# Mutations in an antibody Fv designed against a Hypocrea atroviridis ABM domain-containing protein

The target was the ABM domain-containing protein from Hypocrea atroviridis.

Target sequence: MADKQAHEIIVVYFKDGIDYKEQLDTMKQIGINSSKTDGFISREMFHCEPDNRWVDYFIWRDMAAADESIKNSKVIPGATELFAKIDSDKSVWSRYYKVVDE

Starting Fv, with VH and VL each numbered sequentially: VH: QVQLVQSGAEVKKPGSSVKVSCKASGGTLDNYGVSWVRQAPGQGLEWMGGIYPNDGTANYAQKFQGRVTITADESTSTAYMELSSLRSEDTAVYYCAREEWIELNRGLGFMFGMKIWGQGTTVTVSS VL: QSALTQPASVSASPGQSITISCTGTSSDKGYLLYISWYQQHPGKAPKLLIFDVKKRPSGVSHRFSGSKSGNTASLTISGLQAEDEADYYCSSLGKNDNQVFGTGTKVTVL

All structures and effects on binding were predicted computationally, and none was measured.

## Design 1: VL L93Y/K95P

The VL L93Y/K95P variant was predicted to bind worse than the starting Fv, which remained the baseline. In CDR-L3, L93 had rested against target T80, and K95 had grazed target E81. The variant could not be placed reliably on the target, so its contacts could not show whether the bulky ring or the rigid proline was responsible.

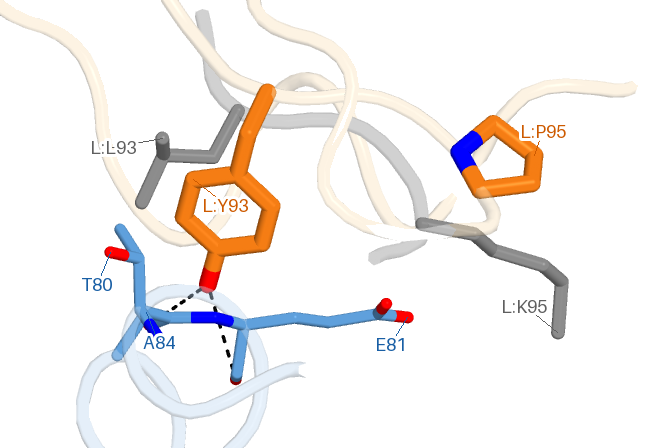
VL L93Y/K95P, with old side chains in gray, new ones in orange and target T80, E81 and A84 in blue. Throughout, dashed lines are the polar contacts of just the one model drawn; the text goes by what most predictions agree on, which may be fewer bonds.

## Design 2: VH N31Y/D55Y/L104N

Adding VH N31Y/D55Y/L104N improved the predicted grip on the target, and this design became the baseline. In CDR-H1, N31 had only brushed target K71 and K74, whereas Y31 lay against K71 and hydrogen-bonded to target E68. In CDR-H2, Y55 replaced a marginal contact with target V75 by packing on target P77. CDR-H3 residue 104 still just reached target S88.

The pose shifted, bringing VH T57 onto target P77 and letting VL D97 hydrogen-bond to the backbone of target G78. The tyrosines plausibly covered surface beyond the reach of shorter side chains, although no mutation was tested alone.

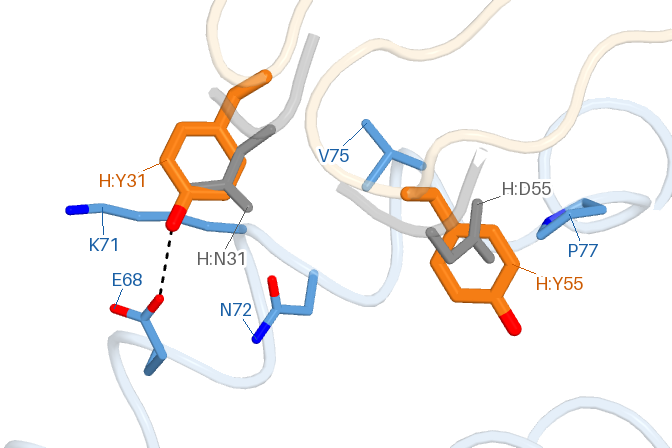
VH N31Y/D55Y with target E68, K71, N72, V75 and P77.

## Design 3: VL L33V

For VL L33V, the computed change in binding was a decrease, and leucine was kept. This CDR-L1 residue preserved its backbone hydrogen bond to target K15, but its packing moved from target K85 to A84. VH T57 also left target P77. The shorter, β-branched valine may have filled the site less well.

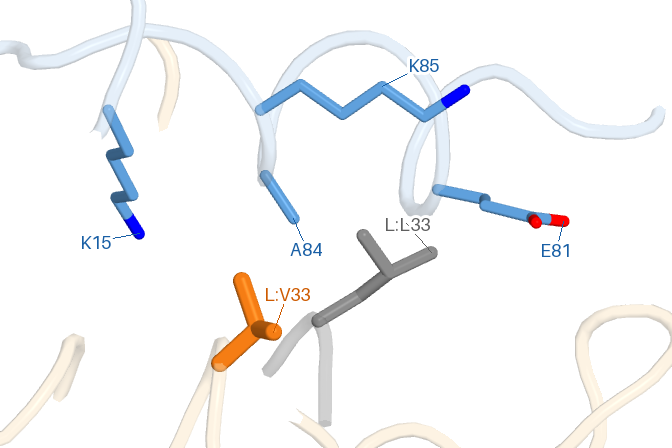
VL L33V with target K15, E81, A84 and K85.

## Design 4: VL Y31R

Relative to the baseline, VL Y31R was expected to bind better, and it was carried forward. The CDR-L1 tyrosine had scarcely reached target E22, whereas arginine formed a salt bridge with it. This pairing apparently outweighed both the nearby positive charge of target K85 and the loss of VL L33 packing on that lysine.

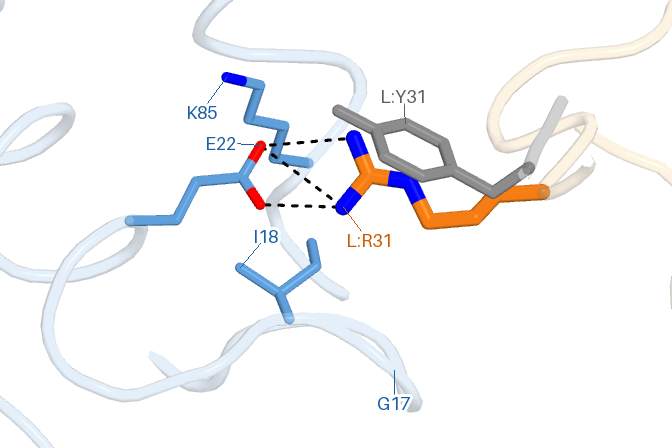
VL Y31R with target G17, I18, E22 and K85.

## Design 5: VH Y52Q

VH Y52Q left the modelled interface about as strong as before and was not adopted. In CDR-H2, glutamine still contacted target V75 but lacked the tyrosine's packing on target P77 and hydrogen bond to target T80. VH Y55 and VL D97 also lost contacts. New packing of VH N54 on target V75 and VH W101 on target F83 may have compensated.

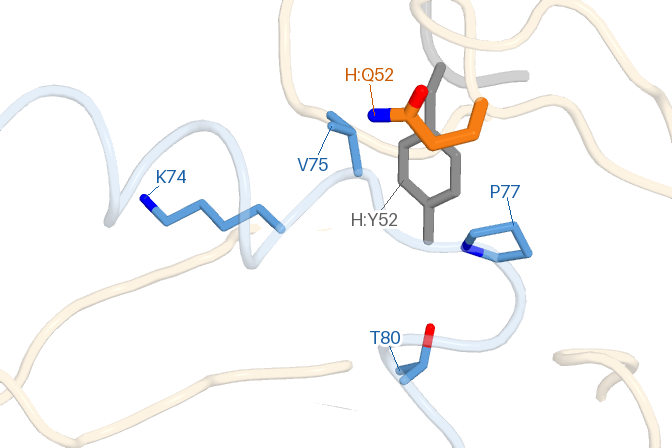
VH Y52Q with target K74, V75, P77 and T80.

## Design 6: VH Y32H and VL N96G

With VH Y32H and VL N96G, predicted affinity rose, and both joined the baseline. Residue 32 of CDR-H1 still grazed target V75. Residue 96 of CDR-L3 kept its backbone hydrogen bond to target E81, which required no side chain. VL D97 lost packing on target T80 and a hydrogen bond to the E81 backbone, so the contacts did not explain the gain.

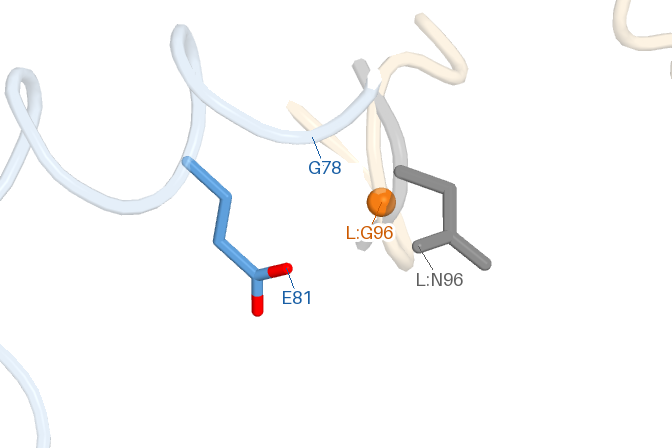
VL N96G with target G78 and E81.

## Design 7: VH L108F

The VH L108F variant was predicted to bind about as well as the baseline, which was retained. Both leucine and phenylalanine at this CDR-H3 position lay against target W93, suggesting that either hydrophobic side chain sufficed. An added contact between VH Y31 and target V75 brought no evident benefit.

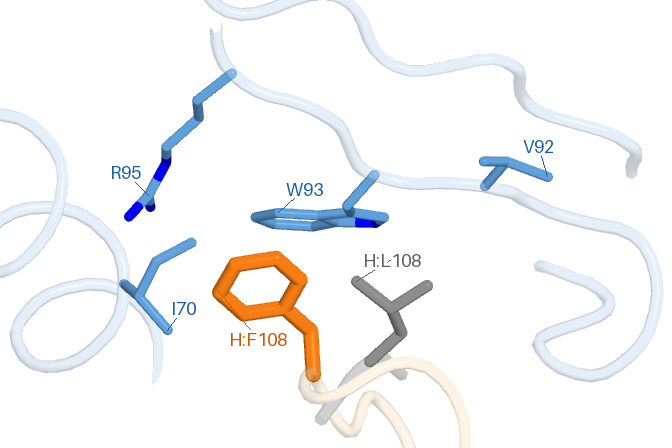
VH L108F with target I70, V92, W93 and R95.

## Design 8: VL K55H/L93I

Grafting VL K55H/L93I onto the baseline tightened its predicted hold, and both mutations were kept. In CDR-L2, K55 had a hydrogen bond to target S88 and a salt bridge to target D89, while H55 only hydrogen-bonded to D89. In CDR-L3, I93 stayed against target T80. VH W101 gained packing on target T80 and F83, and VH Y31 on target V75. Closer seating of VH may have contributed, but the two mutations were not separated.

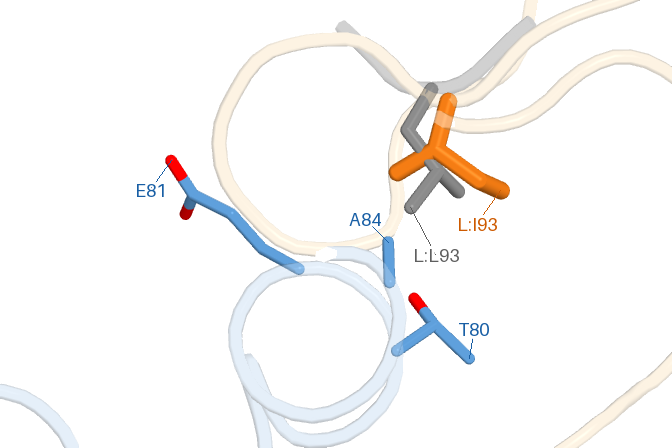
VL L93I with target T80, E81 and A84.

## Design 9: VL Y34S/G94A

Computed binding decreased with VL Y34S/G94A, and the baseline stood. Serine in CDR-L1 still touched target A84, and alanine in CDR-L3 remained at the fringe of target E81. Despite gains elsewhere, VH N104 lost its hydrogen bond to the backbone of target S91, and VL K29 its packing on target E22. The tyrosine ring may have supported neighbouring loops, but the local contacts offered no clear cause.

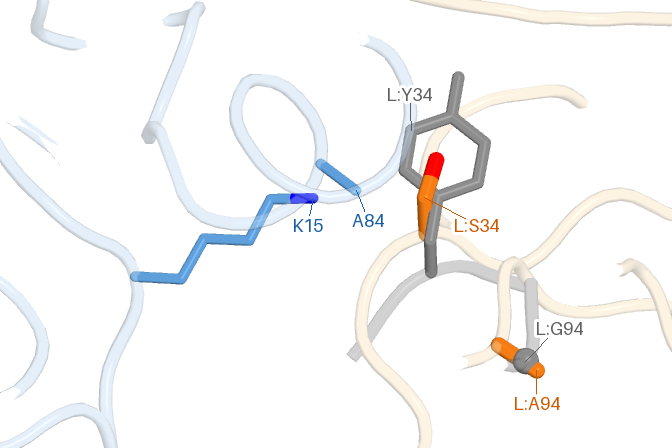
VL Y34S/G94A with target K15 and A84.

## Design 10: VH G107N/F110D

Compared with the baseline, VH G107N/F110D was expected to bind worse and was set aside. In CDR-H3, F110 had packed against target F83 and I86, whereas aspartate made no stable contact. VH N107 only skimmed target V92 and W93, and VH N104 lost its bonds to the target backbone. A carboxylate probably suited this hydrophobic patch poorly, though replacing glycine could also have strained the loop.

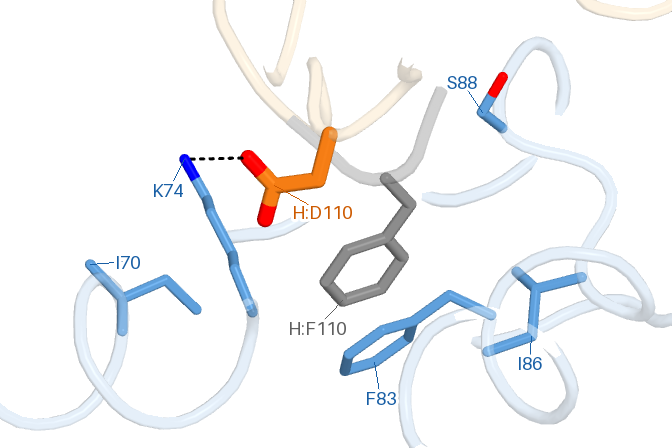
VH F110D with target I70, K74, F83, I86 and S88.

## Design 11: VH G33R/K115L

VH G33R/K115L left the modelled interface strength about the same, and neither mutation was retained. In CDR-H1, arginine just reached target T80, where glycine had made no lasting contact. Neither lysine nor leucine at CDR-H3 position 115 engaged the target steadily, consistent with both sites being peripheral.

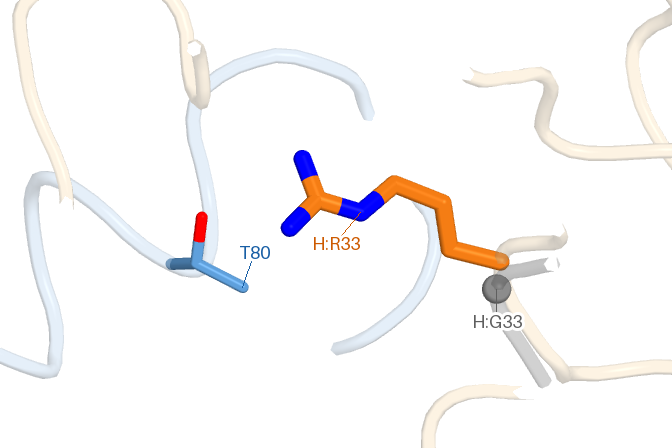
VH G33R with target T80.

## Design 12: VH T57L and VL R31N

When VH T57L and VL R31N were introduced, predicted affinity fell, so the baseline was unchanged. Leucine in CDR-H2 contacted target P77 as threonine had. In CDR-L1, the short, neutral asparagine lost the salt bridge to target E22, and VL K29 stopped packing there. Disengagement from E22 was the likelier cause, although it was not isolated.

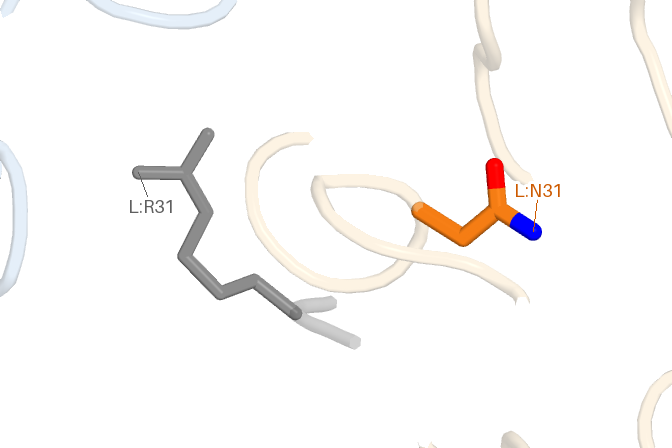
VL R31N, with the old binder laid onto the new pose and no target residue close enough to be drawn.

## Design 13: VL L33R

The VL L33R variant was a far worse predicted binder than the baseline and was discarded. Arginine kept the backbone hydrogen bond to target K15 and added a bond to the target G17 backbone, packing on I18 and a salt bridge with E22. However, VL R31 lost its own bridge to E22, VL K29 its packing there, and VH N104 its bond to target S91. The new arginine appeared to compete with its cationic CDR-L1 neighbours, gaining contacts at their expense.

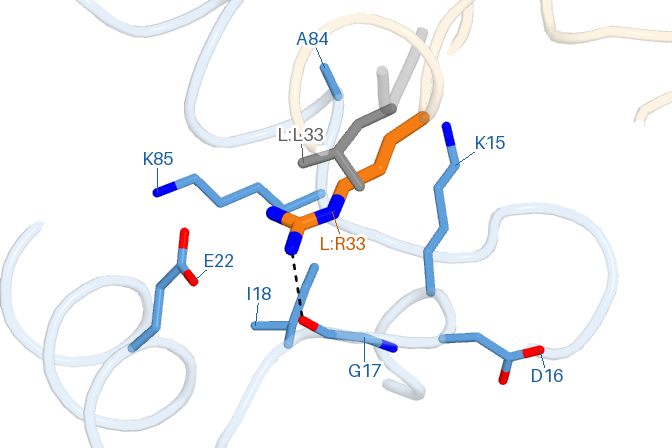
VL L33R with target residues including K15, G17, I18 and E22.

## Design 14: VH L108F/G109P/F110V

Adding VH L108F/G109P/F110V left the predicted grip about unchanged, and the baseline was kept. In CDR-H3, F108 extended the leucine's contacts with target S91 and W93 to F83, I86, S88 and V92. VH P109 exchanged a backbone hydrogen bond to target K74 for packing on target I70, K74, F83 and W93. VH V110 withdrew from target F83 and I86. Its neighbours seemed to take over this patch, redistributing hydrophobic coverage without a net gain.

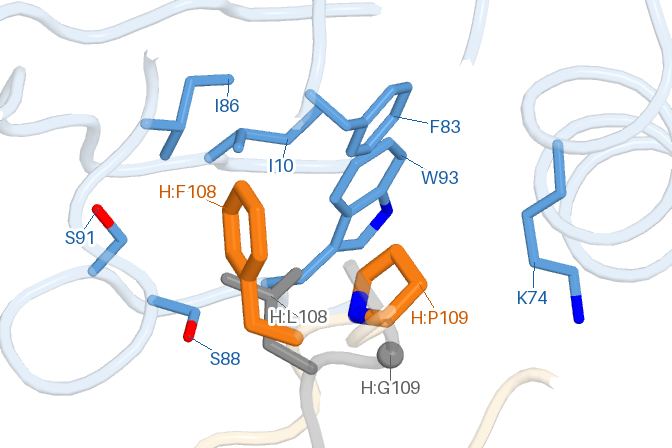
VH L108F/G109P with target residues including K74, F83, I86 and W93.

## Design 15: VL R31I/Y34D

VL R31I/Y34D produced a large decrease in computed binding and was rejected. In CDR-L1, isoleucine lost the salt bridge to target E22 and found no stable partner, while aspartate still touched target A84. VL K29 also ceased packing on E22. Removing a positive charge while adding a negative one probably made the loop a poorer match for that glutamate.

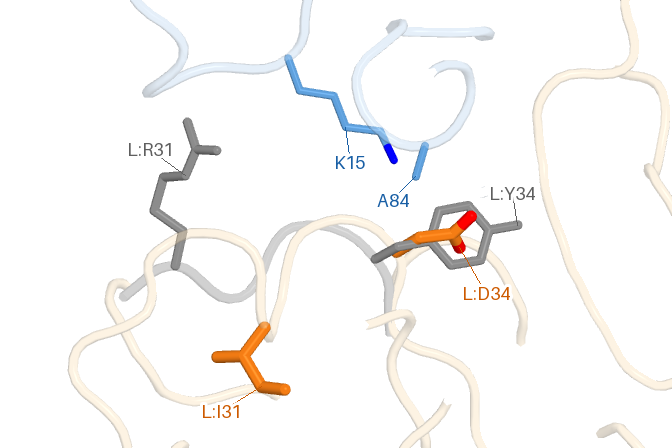
VL R31I/Y34D with target K15 and A84, the old binder laid onto the new pose.

## Design 16: VH Y52L/G107F and VL D52G

Relative to the baseline, VH Y52L/G107F with VL D52G was expected to bind far worse and was dropped. Previously, VH Y52 had packed on target V75, VH G107 had grazed target W93, and VL D52 in CDR-L2 had formed a salt bridge with target K15. No reliable arrangement of the new complex emerged, so loss of that bridge and crowding in CDR-H3 remained only possible explanations.

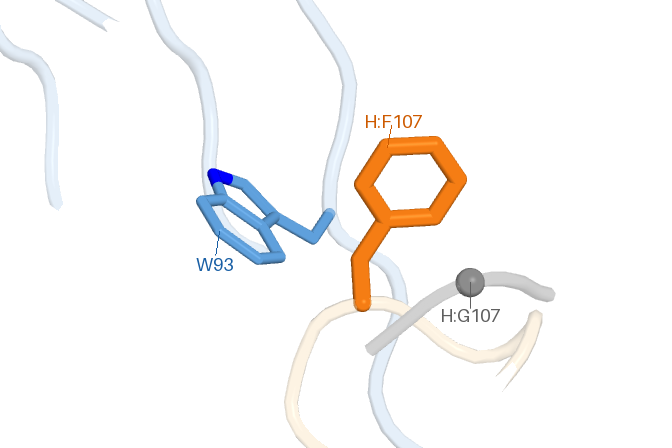
VH G107F with target W93.

## Design 17: VH Y31F/F112Y and VL I93F

VH Y31F/F112Y with VL I93F weakened the modelled interface and was not carried forward. Lacking a hydroxyl, VH F31 lost the hydrogen bond to target E68 but still lay on target K71 and V75. With a hydroxyl added, Y112 in CDR-H3 lost the phenylalanine's packing on target T80 and A84. VL F93 still contacted T80, while VH W101 no longer did. Both the missing bond and disturbed packing around T80 could have contributed.

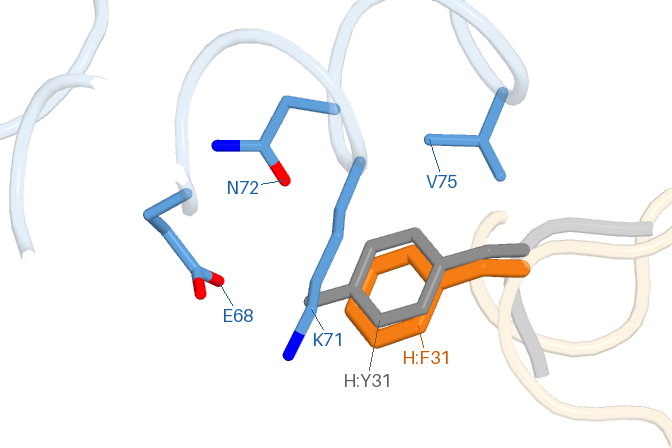
VH Y31F with target E68, K71, N72 and V75.

## Design 18: VH W101P and VL R31P

With VH W101P and VL R31P, predicted affinity fell sharply, and the baseline was retained. In CDR-H3, tryptophan had spanned target K74, T80 and F83, whereas proline only brushed K74. VL P31 lost the salt bridge to target E22. The pose shifted, and VH N104 lost its bonds to the target backbone. The prolines probably removed anchors in both chains and may also have distorted the loops.

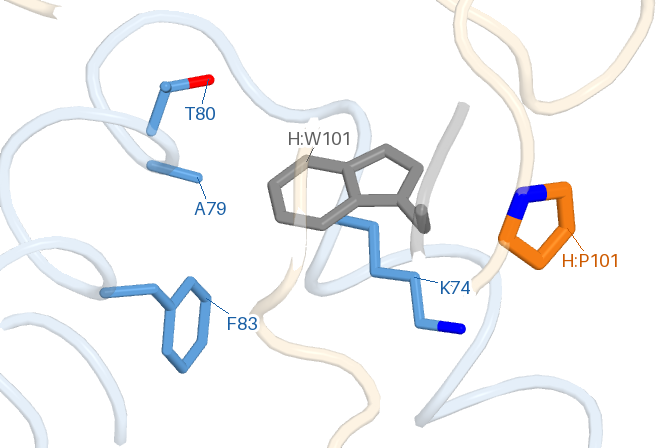
VH W101P with target K74, A79, T80 and F83.

## Final design and target preferences

Design 8 was the best overall, with a confidently modelled interface and far better predicted binding than the start. It carried VH N31Y/Y32H/D55Y/L104N and VL Y31R/K55H/L93I/N96G.

Final sequence: VH: QVQLVQSGAEVKKPGSSVKVSCKASGGTLDYHGVSWVRQAPGQGLEWMGGIYPNYGTANYAQKFQGRVTITADESTSTAYMELSSLRSEDTAVYYCAREEWIENNRGLGFMFGMKIWGQGTTVTVSS VL: QSALTQPASVSASPGQSITISCTGTSSDKGRLLYISWYQQHPGKAPKLLIFDVKHRPSGVSHRFSGSKSGNTASLTISGLQAEDEADYYCSSIGKGDNQVFGTGTKVTVL

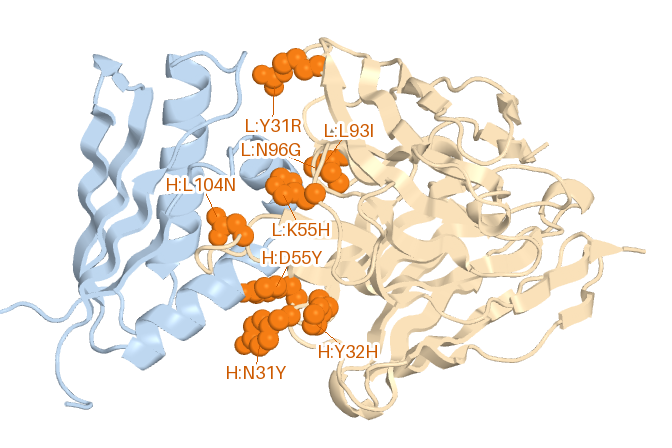
The final complex, with the target in pale blue, the binder in pale orange and side chains that differ from the start as orange spheres.

The predictions favored hydrophobic coverage of target T80, F83, A84, I86 and W93, supplied by VH W101, L108, F110 and F112 alongside an aliphatic VL I93. They also favored tyrosines at VH 31 and 55, which reached target E68, K71, V75 and I76, although these were introduced together with VH N104, which ultimately bonded to the backbone of target S88 and S91.

Charge complementarity accompanied this packing. Arginine at VL 31, facing target E22 together with VL K29, was the only improvement isolated by a single mutation. VL D52 paired with target K15, VL K54 and H55 engaged target D89, and VL D97 bonded to the backbone of target G78 to T80.

The predictions disfavored valine and especially arginine in place of VL L33. In combined mutations, they also disfavored losing VL R31, Y34 or D52, aromatic residues at VL 93, proline at VH 101 and aspartate at VH 110. Replacing VH F110 was tolerated when its neighbours covered the same surface, and added contacts were no assurance of better predicted binding, particularly when they displaced an existing salt bridge.